The starting design is a nanobody set against a bacterial stress-response A/B barrel domain-containing protein, with CDR2 on a helix and CDR3 along a neighbouring strand. Every structure and outcome here is computed, and none has been measured.

Target: MAAGFMLSCQNQPSQEEKTVEKVIEKKIIKGEKVLRHVVLFKFKDESSAEDVKKVEDAFLGLSSKIEQIQDLEWGINNSPEGLDQGFTHCFLVTFASEEDRAIYLPHPDHKAFVDVLGPHLDKVLVVDYWTAD

Starting binder: EVQLVESGGGLVQPGGSLTLSCAASGFTFSDYWMAWYRQAPGKKRELVAGVSPSGRTNYMDSVKGRFTISRDNAKNSVYLQMNSLRAEDTAVYYCAARILGYDGRTYDYWGQGTLVTVSS

Numbering is sequential along each chain, not by an antibody scheme. The binder's Ser52, Ser54 and Arg56 gather around target Asp115. In CDR3, Gly104 and Thr106 form backbone hydrogen bonds with target Val124 and Asp122, while Leu100 rests on target Leu121 and Val124. Target Lys44 forms a salt bridge with binder Asp108 and lies close to binder Arg98.

## Round 1

What does S52N+D108N do?

Result: Predicted binding is weaker. The incumbent, the best design so far, touches target Asp115 through Ser52 and pairs Asp108 with target Lys44. The variant cannot be placed reliably, perhaps because neutral asparagine cannot keep that salt bridge.

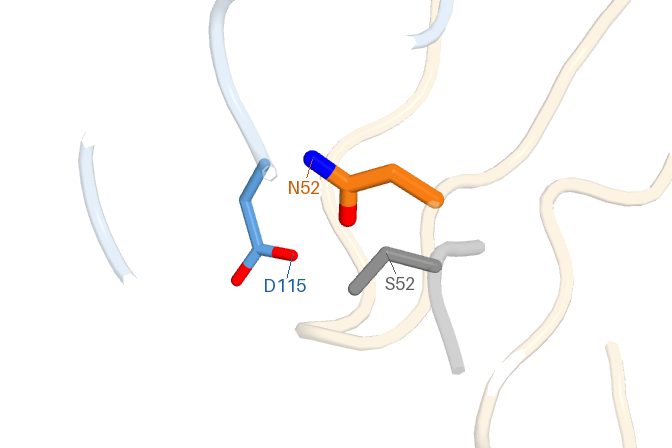
S52N beside target Asp115, with the old side chain gray, the new one orange and the target blue. These views use one predicted model apiece and draw its polar contacts as dashes; only those that persist from model to model count as bonds in the text.

## Round 2

How does R56L+R98F fare?

Result: The modelled interface improves, and both edits are kept. Binder Leu56 still touches target Asp115, though without arginine's salt bridge. Binder Phe98 gives up a hydrogen bond to the target backbone and lies against Gly118 and Pro119 there. An aromatic ring plausibly suits this exposed helix end, and it removes a positive charge beside target Lys44.

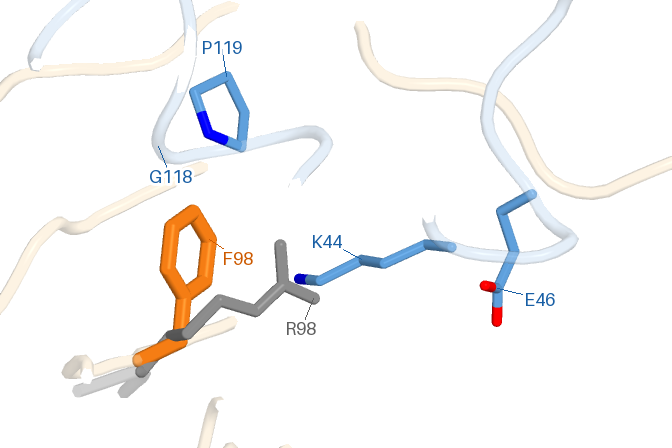
R98F among target Lys44, Glu46, Gly118 and Pro119.

## Round 3

What follows from F98Y+L100W?

Result: The variant is predicted to bind far worse. The incumbent's Phe98 covers target Gly118 and Pro119, and its Leu100 meets target Leu121 and Val124. Larger, partly polar replacements may fit these nonpolar patches badly, but no dependable pose emerges to show it.

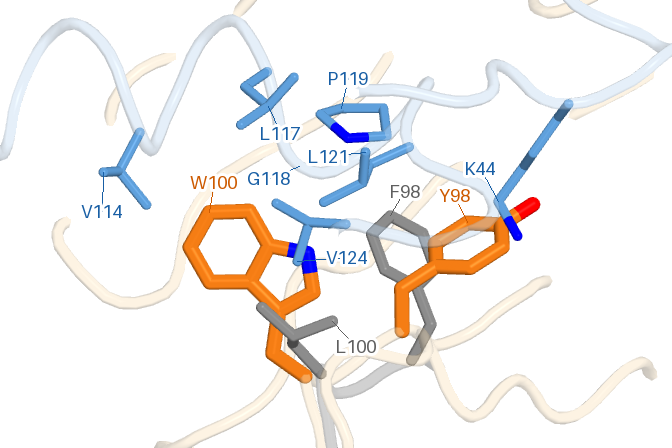
F98Y+L100W with target Gly118, Pro119, Leu121 and Val124.

## Round 4

And F98Y+T106I?

Result: Predicted binding is much weaker, with the nanobody's placement uncertain. Isoleucine lacks the hydroxyl that binder Thr106 offers to the backbone of target Leu121 and Asp122. Tyr98 also featured in the previous setback, so either edit could be responsible.

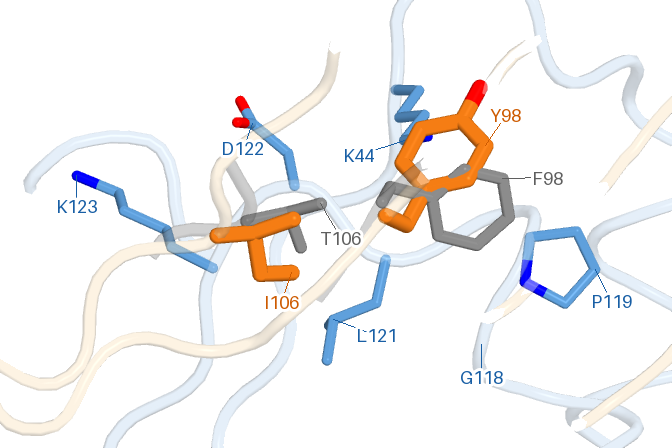
F98Y+T106I laid onto the incumbent's pose, near target Pro119, Leu121 and Asp122.

## Round 5

What happens with S54L+G104L?

Result: The modelled interface deteriorates sharply, leaving no clear binding mode. Binder Ser54 only grazes target Asp115 in the incumbent, whereas Gly104 pairs with the backbone of target Val124. A leucine side chain may obstruct that close approach.

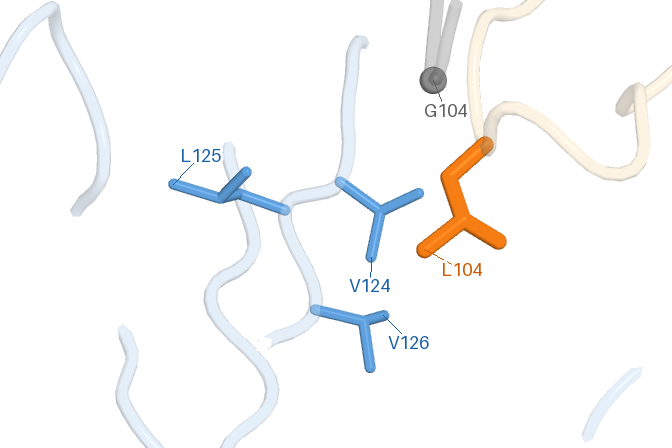
G104L laid onto the incumbent's pose, beside target Val124, Leu125 and Val126.

## Round 6

Where does S52Y+L56A lead?

Result: Predicted binding is far weaker. Both binder positions face target Asp115, Ser52 only lightly. Tyrosine may crowd the helix while alanine removes leucine's contact, though the variant's position is too uncertain to tell.

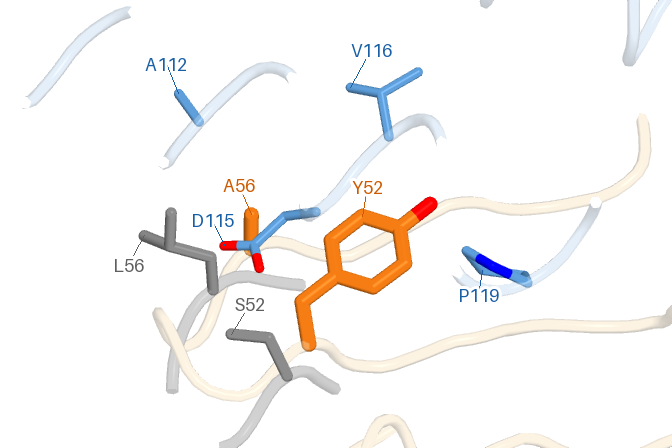
S52Y+L56A with target Ala112, Asp115, Val116 and Pro119.

## Round 7

How does F98R+Y102R compare?

Result: It is predicted to bind worse. The pose shifts, and binder Arg98 hydrogen-bonds to the backbone of target Gly118 and Pro119 but again sits near target Lys44. Binder position 102 makes no steady contact before or after, so repulsion at 98 is the likelier explanation.

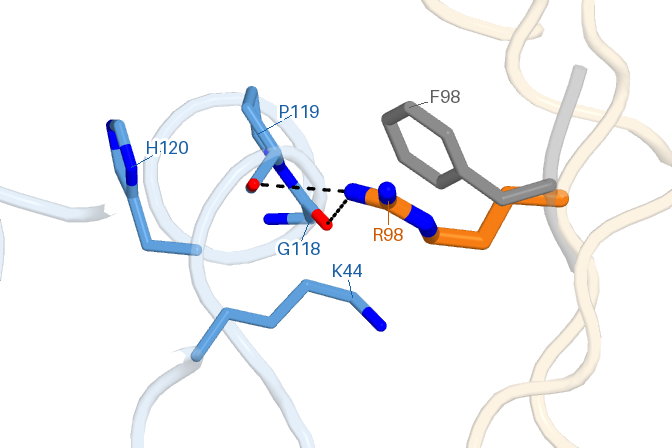
F98R near target Lys44, Gly118, Pro119 and His120.

## Round 8

What comes of W33Y+S52D?

Result: The modelled interface deteriorates greatly, and no convincing pose remains. The incumbent's Trp33 lies against target Asp115 and Pro119, and tyrosine offers a smaller ring. Binder Asp52 may also be repelled by the target's aspartate.

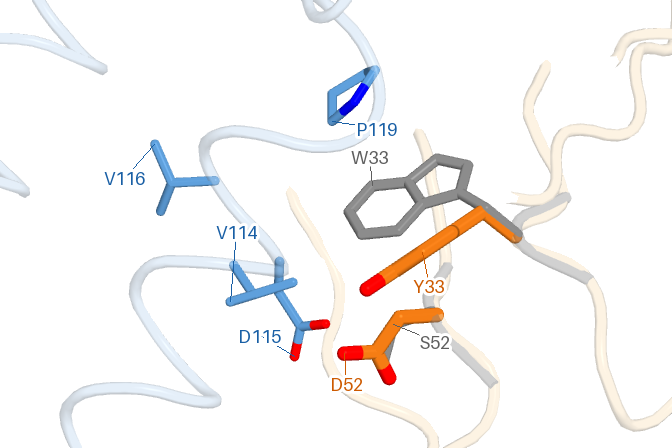
W33Y+S52D laid onto the incumbent's pose, near target Asp115 and Pro119.

## Round 9

What about I99V+T106I?

Result: The design is predicted to bind much worse and finds no settled position. Binder Ile99 has no lasting target contact, whereas Thr106 hydrogen-bonds to target Leu121 and Asp122. Suspicion therefore falls on Ile106, shared with round 4.

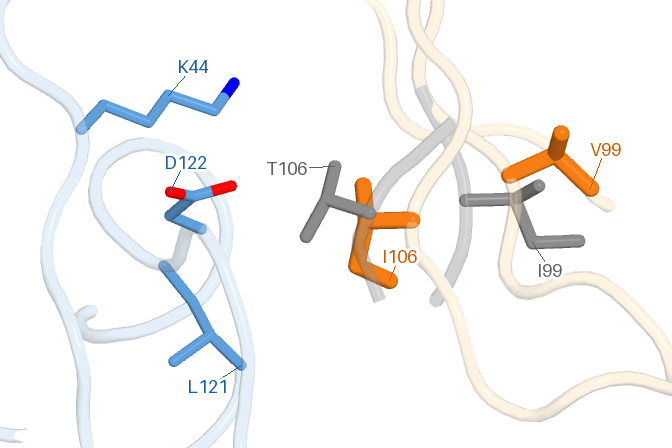
I99V+T106I laid onto the incumbent's pose, with target Lys44, Leu121 and Asp122.

## Round 10

What is the effect of Y32I+N58D?

Result: Predicted binding is stronger, and this becomes the incumbent. Neither position steadily touches the target, before or after. The pose shifts: binder Ser54 gains a hydrogen bond to target Asp115 and binder Asp61 leaves target Glu50, although binder Asp108 nears the like charge of target Glu46. The benefit seems indirect.

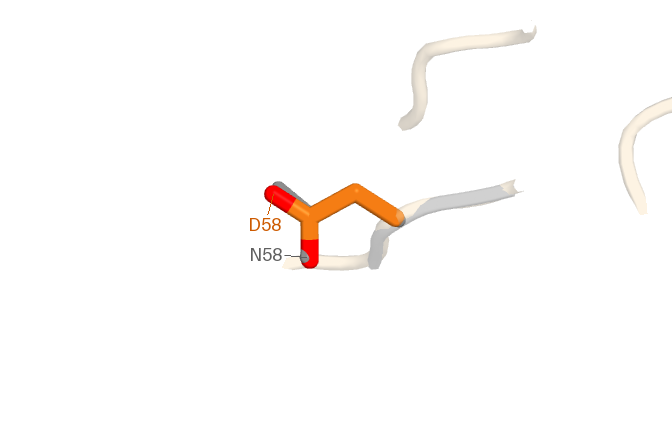
N58D, with the old binder laid onto the new pose and no target residue close enough to draw.

## Round 11

How does L56Y+I99V turn out?

Result: Predicted binding is essentially unchanged, so the incumbent stays. Binder Tyr56 rests against target Asp115, which Leu56 now only brushes, and Val99 has no steady target contact. The added contact brings no evident gain.

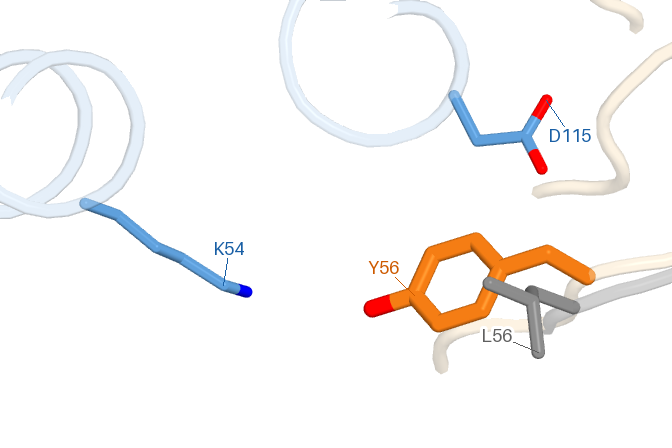
L56Y with target Lys54 and Asp115.

## Round 12

What does P53S+F98V change?

Result: The modelled interface deteriorates. Binder position 53 skims target Asp115 either way. Binder Val98 loses phenylalanine's contact with target Pro119 and hardly reaches target Lys44 and Gly118, suggesting that this site needs size as well as nonpolar character.

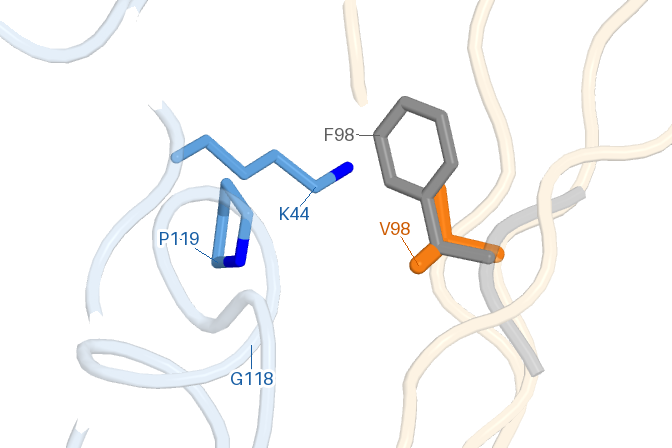
F98V beside target Lys44, Gly118 and Pro119.

## Round 13

How does I99V+T106V do?

Result: It is predicted to bind better, and both edits carry forward. Binder Val106 loses threonine's side-chain hydrogen bonds but keeps the backbone pairing with target Asp122 and adds contact with target Leu121. Valine, close to threonine in size, plausibly suits that nonpolar neighbour. Binder Val99 makes no steady contact. Elsewhere, binder Ile32 settles onto target Gly118 and Leu121 as binder Leu100 leaves the latter.

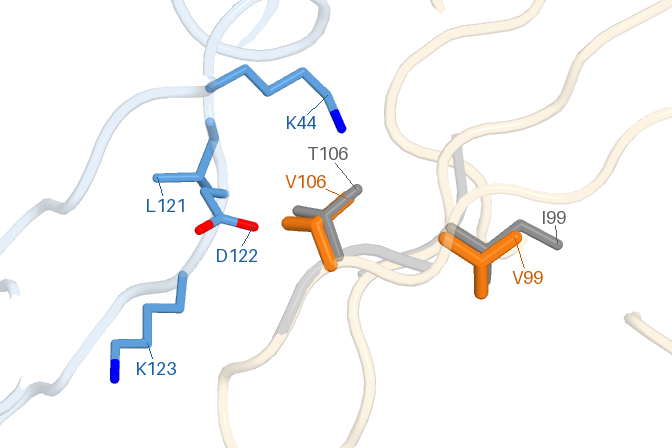
I99V+T106V with target Lys44, Leu121, Asp122 and Lys123.

## Round 14

What does I32M+S52Y bring?

Result: Predicted binding is much weaker. Binder Met32 loses isoleucine's hold on target Gly118 and Leu121. Binder Tyr52 touches target Asp115 and Pro119 but forfeits serine's hydrogen bond to the aspartate. Binder Phe98 also leaves target Pro119, perhaps displaced by the new ring, and the salt bridge to target Lys44 disappears.

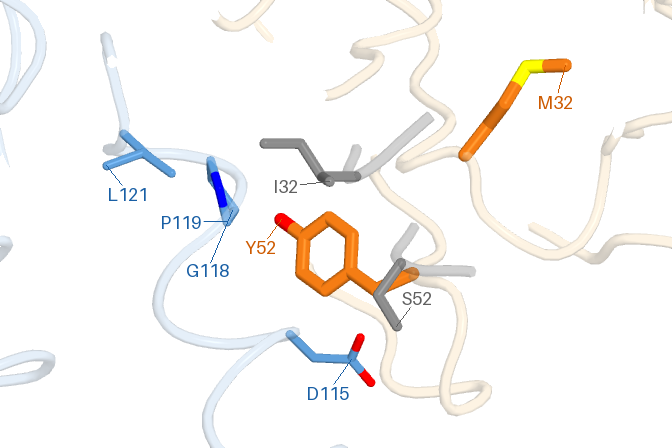
I32M+S52Y near target Asp115, Gly118, Pro119 and Leu121.

## Round 15

And W33Y+G104W?

Result: The modelled interface deteriorates severely, with no trustworthy pose. In the incumbent, Trp33 covers target Pro119 and Gly104 pairs with target Val124. Shrinking the ring or putting bulk against the strand could each be costly.

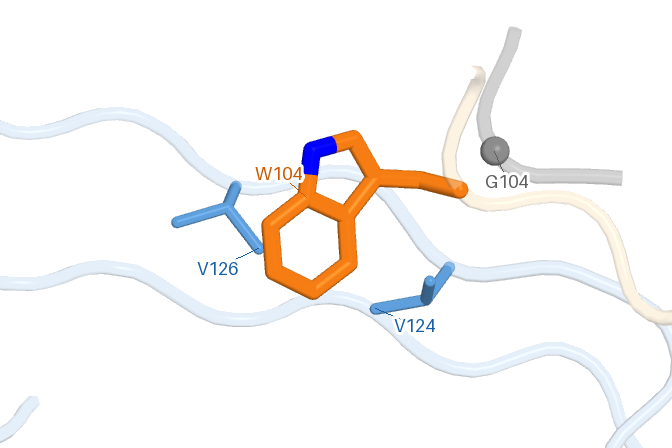
G104W beside target Val124 and Val126.

## Round 16

Where does L56Y+V106I leave the design?

Result: It is predicted to bind far worse and cannot be positioned with confidence. Binder Tyr56, facing target Asp115, was tolerated in round 11, which points to Ile106. Its extra carbon may not fit where valine meets target Leu121 and Asp122.

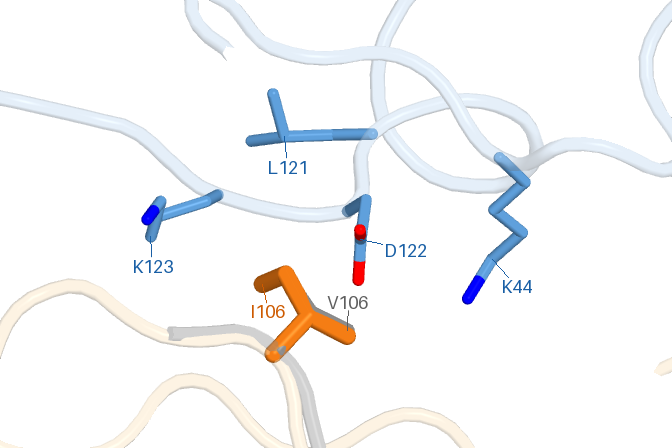
V106I among target Lys44, Leu121, Asp122 and Lys123.

## Round 17

What happens with S54R+G104N?

Result: Predicted binding is far weaker, and the pose is unresolved. Both edits replace small binder residues that make hydrogen bonds, Ser54 to target Asp115 and Gly104 to the backbone of target Val124. Larger side chains, even polar ones, may disrupt that geometry.

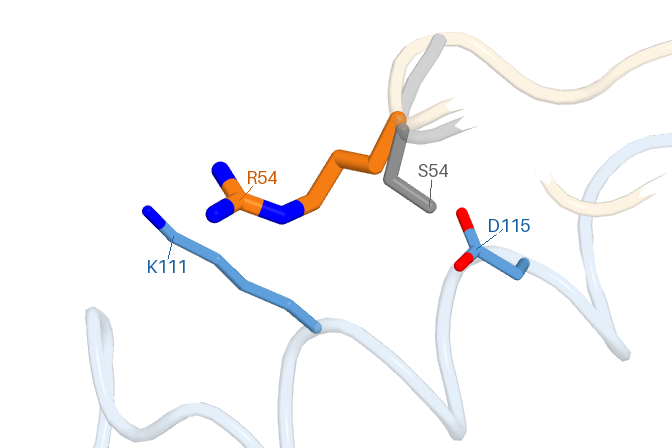
S54R laid onto the incumbent's pose, near target Lys111 and Asp115.

## Round 18

How does W33F+G104M fare?

Result: The variant is predicted to bind much worse, without a reliable placement. Phenylalanine offers target Pro119 less surface than binder Trp33, and methionine may hinder pairing with target Val124. Their effects cannot be separated.

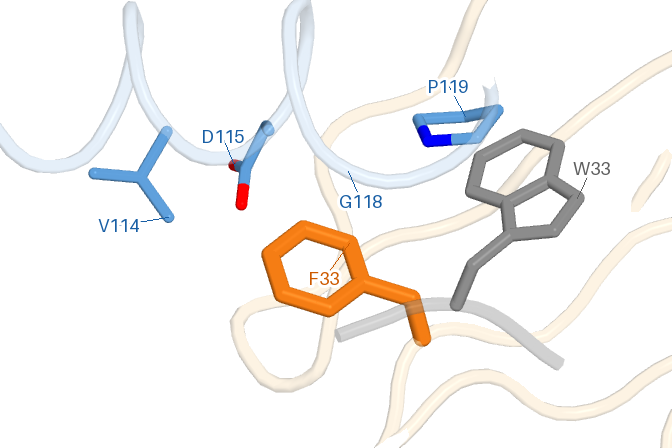
W33F with target Val114, Asp115, Gly118 and Pro119.

## What does this target want from a binder?

The best design is the incumbent from round 13, carrying Y32I+R56L+N58D+R98F+I99V+T106V. It is predicted to bind far better than the start, with a confidently modelled interface.

Final binder: EVQLVESGGGLVQPGGSLTLSCAASGFTFSDIWMAWYRQAPGKKRELVAGVSPSGLTDYMDSVKGRFTISRDNAKNSVYLQMNSLRAEDTAVYYCAAFVLGYDGRVYDYWGQGTLVTVSS

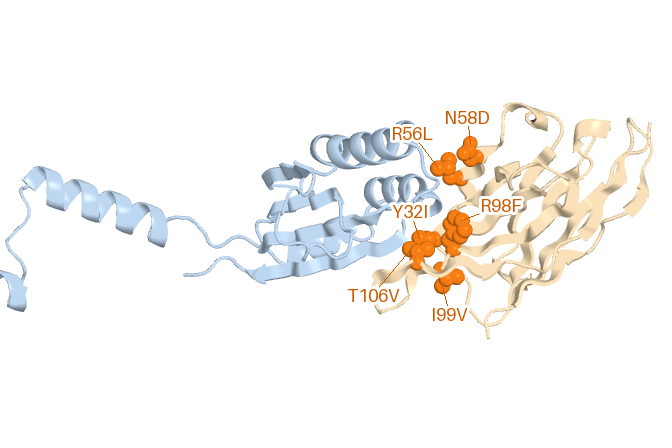
The final complex, with the target pale blue, the binder pale orange and side chains that differ from the start as orange spheres.

The predictions favor nonpolar cover for target Gly118, Pro119 and Leu121, supplied by binder Ile32, Trp33, Phe98 and Val106. Along the strand, they favor backbone pairing from Gly104 and the compact Val106 to target Val124 and Asp122, with binder Leu100 resting on Val124. Target Asp115 takes hydrogen bonds from the binder's small Ser52 and Ser54, with Leu56 alongside, while target Lys44 pairs with the binder's acidic Asp108.

In the binder, the predictions argue against arginine, valine or tyrosine at 98, isoleucine at 106, larger residues at 52 and 54, smaller rings at 33, and every replacement tried for Gly104. Because the edits came in pairs, these preferences remain inferences, firmest where a setback recurs with different partners.